Nanobody edits against the PksJ carrier domain

A small, acidic protein poses an awkward chemical problem: a binder has to bury enough surface to hold on, while making up for the water it strips from charged groups. The target here was one such protein, the carrier domain of the polyketide synthase PksJ from Bacillus subtilis.

Target sequence: SSLEASLSNMVSAILKVNSEDIDVNTELSEYGFDSVTFTVFTNKINEEFQLELTPTIFFEYGSLHSLAEYLTVEH

Starting nanobody: EVQLVESGGGLVQPGGSLTLSCAASGFTVSNYPMAWYRQAPGKKRELVAGINPGGIALYDDSVKGRFTISRDNAKNSVYLQMNSLRAEDTAVYYCARSVGRRGGYRPDVWGQGTLVTVSS

Structure prediction before any mutation:
Amino acid sequence: SSLEASLSNMVSAILKVNSEDIDVNTELSEYGFDSVTFTVFTNKINEEFQLELTPTIFFEYGSLHSLAEYLTVEH
Amino acid sequence: EVQLVESGGGLVQPGGSLTLSCAASGFTVSNYPMAWYRQAPGKKRELVAGINPGGIALYDDSVKGRFTISRDNAKNSVYLQMNSLRAEDTAVYYCARSVGRRGGYRPDVWGQGTLVTVSS
Repeated sequence: SSLEASLSNMVSAILKVNSEDIDVNTELSEYGFDSVTFTVFTNKINEEFQLELTPTIFFEYGSLHSLAEYLTVEH
Repeated sequence: EVQLVESGGGLVQPGGSLTLSCAASGFTVSNYPMAWYRQAPGKKRELVAGINPGGIALYDDSVKGRFTISRDNAKNSVYLQMNSLRAEDTAVYYCARSVGRRGGYRPDVWGQGTLVTVSS
């Protein structure tokens, strides 16, 4: 989806990898995300979509696919 | 039997501190994502802090910098250190064991809850 593509581009920028190498079903922690990078990602999402998410969202929605589904339903 | 037992709740003045404890039995806490949720009267239960098996902790923005989740593998326990408490932190706090579901973590075992009241 275009939302998944946007999220993948943000992760690509944070991790310095090609967005094509990002599997939207893989847990972000498996790509080496930590507390700092989750916070950075949260801030980028909030800025782009005008939201007020907190990093705890990634505890419950730890893959780009699951996060995109959540954002579509809730926002 | 898998069981979680919270303790450490009570009445505290604004600006005070409390340490909540969650003693686990029937499983090893370091093998599961563990979390603290809270529920204020009339509100939905909300995730306050979580810690994954690898030790990565995530916090709700309303508590970041004030609360710390930790675990002690020798005691098979999870803790929530709560500092600089505010009236809005008043809630029943629940310890939860979580499991992977649909790309994230979902609670599958809950404790009974421990009441924290922050009031003058």

All structures and changes in binding came from computational prediction, with nothing measured at the bench. Residues are numbered sequentially along each chain, not by an antibody scheme. Each round edited the best nanobody so far, called the template, and the first template had no reliable pose on the target.

1. The first edit was G104->P in CDR3, where the glycine had no assignable contacts. The result was a predicted loss, and the template stayed. Proline restricts the backbone, but with neither version reliably placed, the contacts offered no explanation.

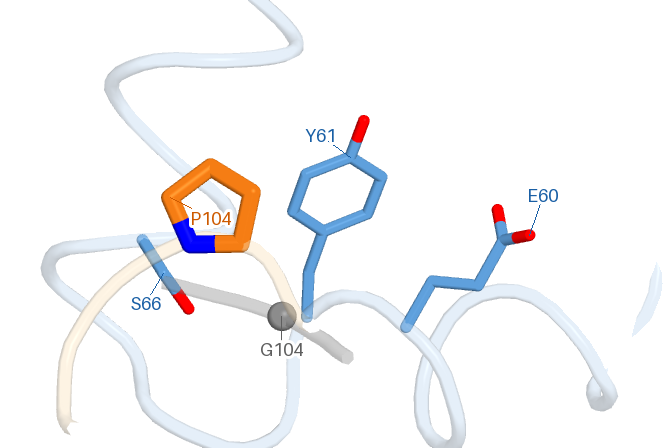
G104->P with the old binder laid onto the new pose, showing the old residue in gray, the new in orange, and target E60, Y61 and S66 in blue. The close-ups each come from a single predicted structure, whose polar contacts are dashed; some don't hold up in repeat predictions, and the text doesn't count them.

2. G103->M changed the neighboring glycine, also without known partners. Predicted binding was about the same, so the edit was dropped. Adding a flexible hydrophobic side chain left the pose unsettled.

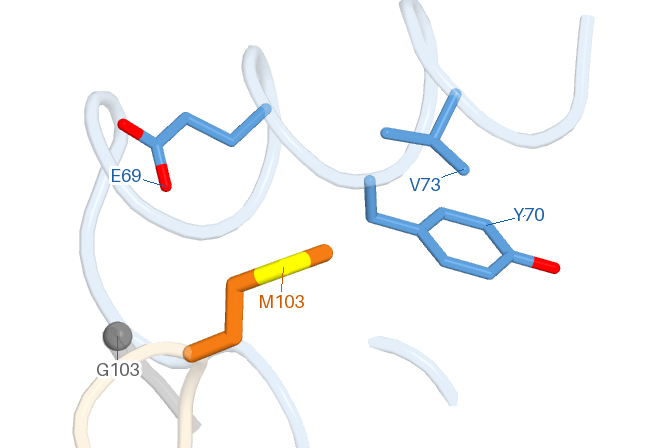
G103->M with target E69, Y70 and V73, the old binder laid onto the new pose.

3. In CDR2, L58->M replaced a branched side chain, whose contacts were undefined, with an unbranched one. A predicted loss followed and leucine stayed. The placement remained too uncertain to say why.

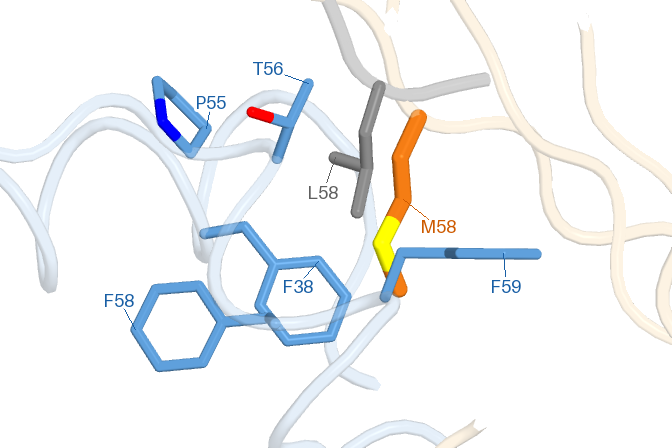
L58->M with target F38, P55, T56, F58 and F59.

4. S98->L exchanged a CDR3 serine with no established partner for a larger, nonpolar residue. It was discarded as a predicted loss, again with no dependable pose to interpret.

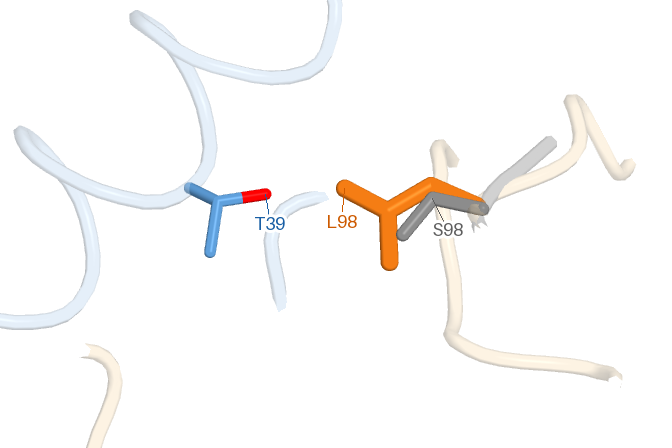
S98->L with target T39, the old binder laid onto the new pose.

5. This round combined N31->S in CDR1 with S98->L and G104->I, all at positions without defined contacts. Together they gave a predicted gain and became the template. A pose emerged in which L98 lay against target F59 and I104 against target Y61, while S31 made no consistent contact. Covering aromatic rings with aliphatic side chains plausibly helped. No edit was isolated, though S98->L alone had been a loss.

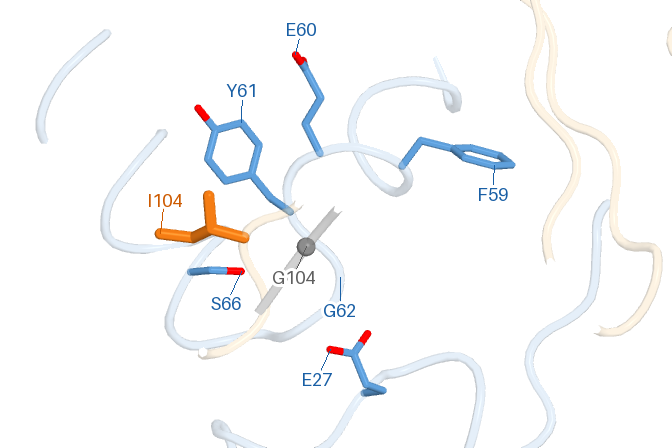
G104->I with target E27, F59, E60, Y61, G62 and S66.

6. R106->T replaced a CDR3 arginine that hydrogen-bonded to target Y61. The predicted loss was large, and arginine was retained. The variant had no reliable pose. Threonine was probably too short to reach Y61, and giving up a positive charge near an acidic surface may have added to the cost.

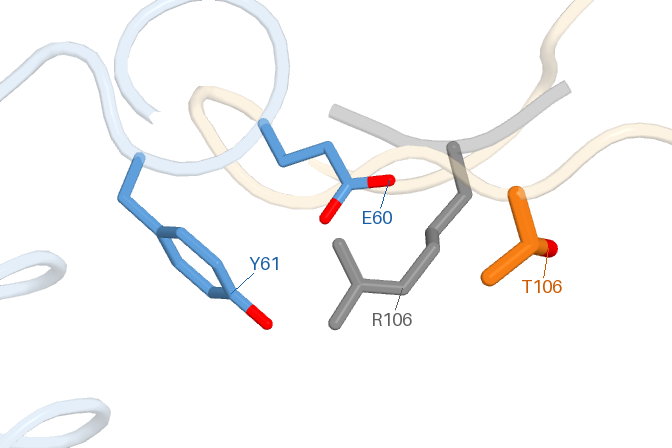
R106->T with target E60 and Y61.

7. P33->L, G100->S and Y105->N came together. In CDR1, P33 had grazed target F59. In CDR3, G100 had no steady partner, while Y105 lay against target E27 and E60, with a hydrogen bond to E27 and a backbone-to-backbone bond to E60. A predicted gain made this the template. L33 now packed against F59, and S100 brushed E27. N105 kept the backbone pairing, contacted F59 and E60, and hydrogen-bonded to the F59 backbone, while binder L98 loosened its contact with F59. A better fit around that phenylalanine may explain the gain, but the credit could not be divided.

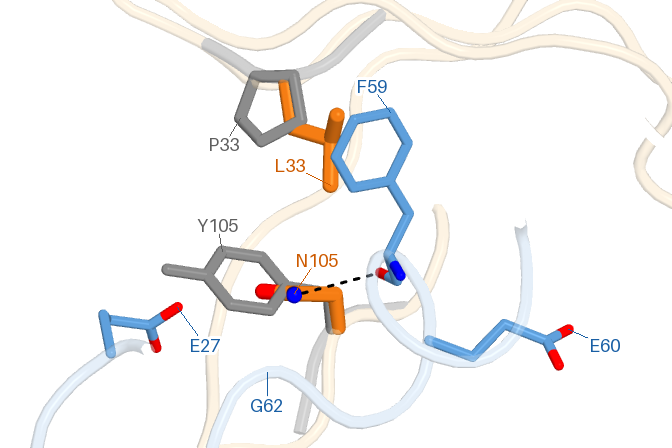
Y105->N and P33->L with target E27, F59, E60 and G62.

8. L98->S, I104->G and N105->Y restored three starting residues. L98 had lightly touched target F59, I104 had covered Y61, and N105 had engaged F59 and E60. The set brought a large predicted loss and was dropped. The pose became uncertain, suggesting that at least one of these CDR3 residues helped hold it.

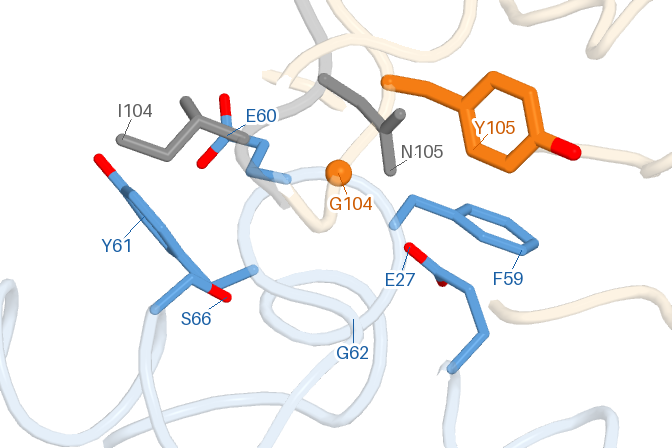
N105->Y and I104->G with target E27, F59, E60, Y61, G62 and S66.

9. L98->K put a charged side chain where leucine had only skimmed target F59. This produced a large predicted gain and was carried forward. K98 hydrogen-bonded to the F59 backbone, while binder N105 gave up its own bond there. Lysine's long reach probably suited a backbone carbonyl that leucine could not bond to, and its charge may have complemented the acidic surroundings.

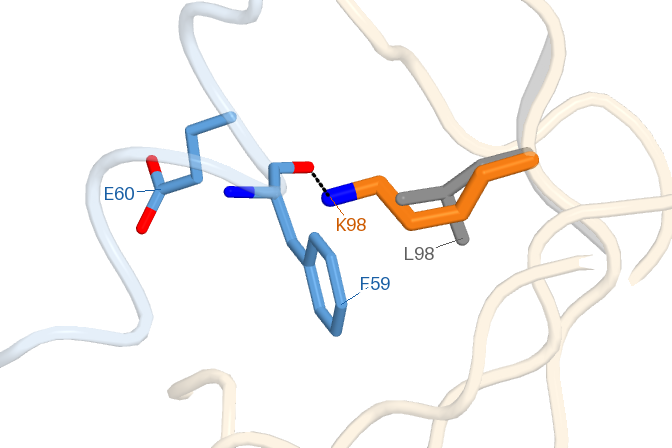
L98->K with target F59 and E60.

10. L33->V shortened the CDR1 side chain resting on target F59. The outcome was a predicted loss, so leucine stayed. Valine still packed against F59, leaving no obvious explanation in the contacts, though its shorter, beta-branched shape may have covered the ring less well.

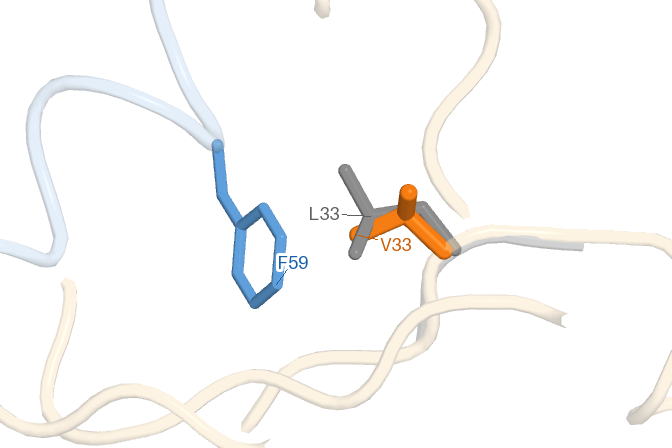
L33->V with target F59.

11. L58->D introduced a carboxylate where leucine sat against target F38, P55, T56 and F59. A large predicted loss left the template unchanged. The variant could not be placed with confidence, likely because the edit removed hydrophobic packing and put a charge against a largely nonpolar patch.

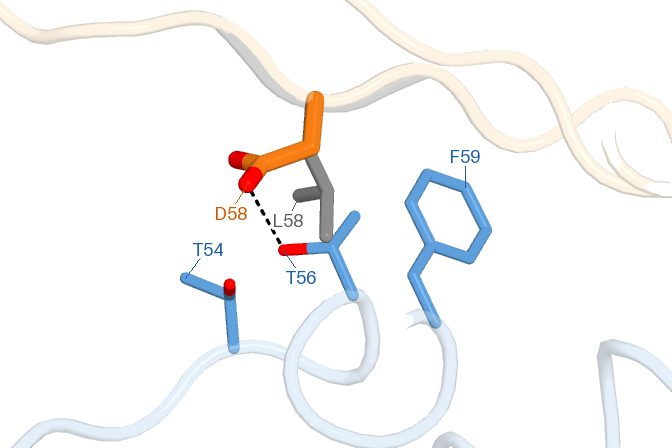
L58->D with target T54, T56 and F59, the old binder laid onto the new pose.

12. N105->H changed a residue that contacted target F59 and E60 and paired with the E60 backbone. It yielded a predicted gain and entered the template. Histidine preserved those contacts and added a hydrogen bond to target E27. It seemed to combine tyrosine's reach toward E27 with asparagine's fit against F59.

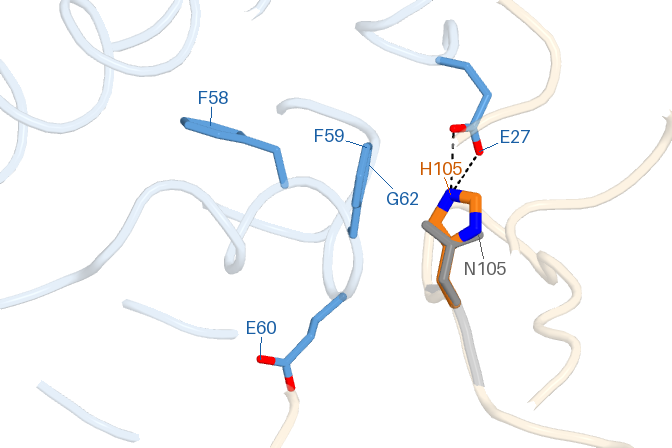
N105->H with target E27, F58, F59, E60 and G62.

13. G50->Y and Y59->N in CDR2 were combined with G103->L. Binder G50 had grazed target F59, and binder Y59 had lightly touched target T54, P55 and T56. The G103 backbone had hydrogen-bonded to target S66 and the G62 backbone. The combination was rejected after a large predicted loss, and no dependable pose remained. Bulk at either glycine could have crowded the interface, but no single edit could be blamed. The neutral G103->M result said little here, since that template had no settled pose to disturb.

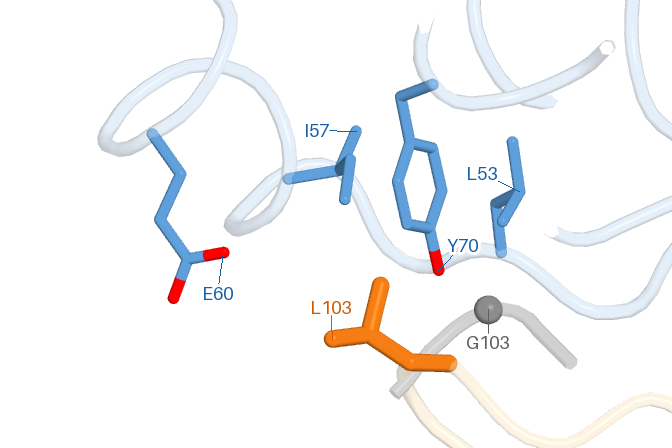
G103->L with target L53, I57, E60 and Y70, the old binder laid onto the new pose.

14. K98->S, S100->G and H105->Y returned three positions to their starting residues. K98 had bonded to the target F59 backbone, S100 and H105 both hydrogen-bonded to E27, and H105 also contacted F59 and E60. The result was a predicted loss, and the template stood. S98 and G100 made no steady contacts, while Y105 held E27 and E60 but not F59, so the missing interactions probably mattered collectively. The pose survived, unlike in round 8. Those two variants differed only at positions 100 and 104, hinting that I104 helped anchor it.

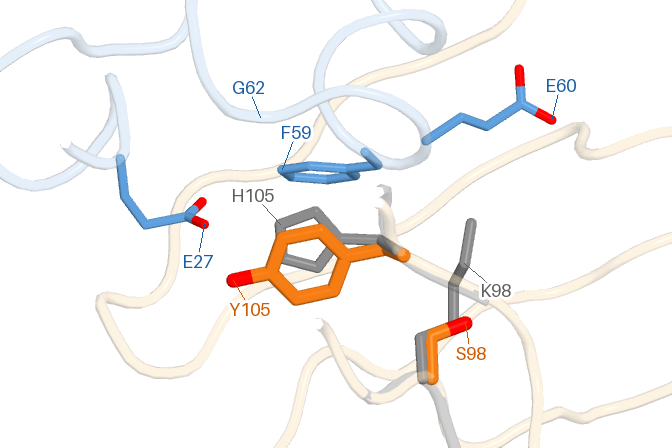
H105->Y and K98->S with target E27, F59, E60 and G62.

The best design was the template from round 12, carrying N31->S, P33->L, S98->K, G100->S, G104->I and Y105->H. It showed a large predicted gain over the start and a confidently modelled interface.

Final nanobody: EVQLVESGGGLVQPGGSLTLSCAASGFTVSSYLMAWYRQAPGKKRELVAGINPGGIALYDDSVKGRFTISRDNAKNSVYLQMNSLRAEDTAVYYCARKVSRRGIHRPDVWGQGTLVTVSS

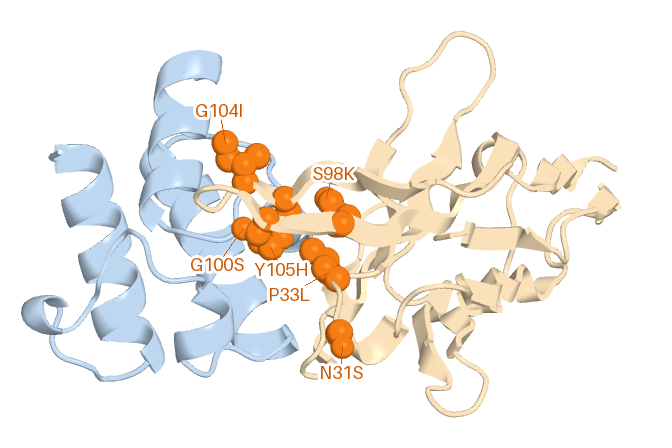
The final complex, with the target in pale blue, the binder in pale orange, and side chains that differ from the start as orange spheres.

The predictions favored aliphatic cover for the target's aromatic residues: binder L33 on F59, I104 on Y61, and L58 on the patch around F38, P55 and F59. Beside that core they favored hydrogen-bond donors, with lysine at 98 reaching the target F59 backbone, and histidine at 105 and serine at 100 meeting target E27. The backbones of binder G103 and H105 paired with target G62 and E60, respectively. Unedited binder residues extended the modelled interface, including I56 on target D34 and F38, and framework L47 on T56 and E60, D60 on T54, and K64 on T39.

The predictions argued against aspartate at binder position 58, valine at 33, and threonine in place of R106, although that arginine was not among the final contacts. They also suggested caution with bulky replacements for G50 and G103, on the weaker evidence of a combined round.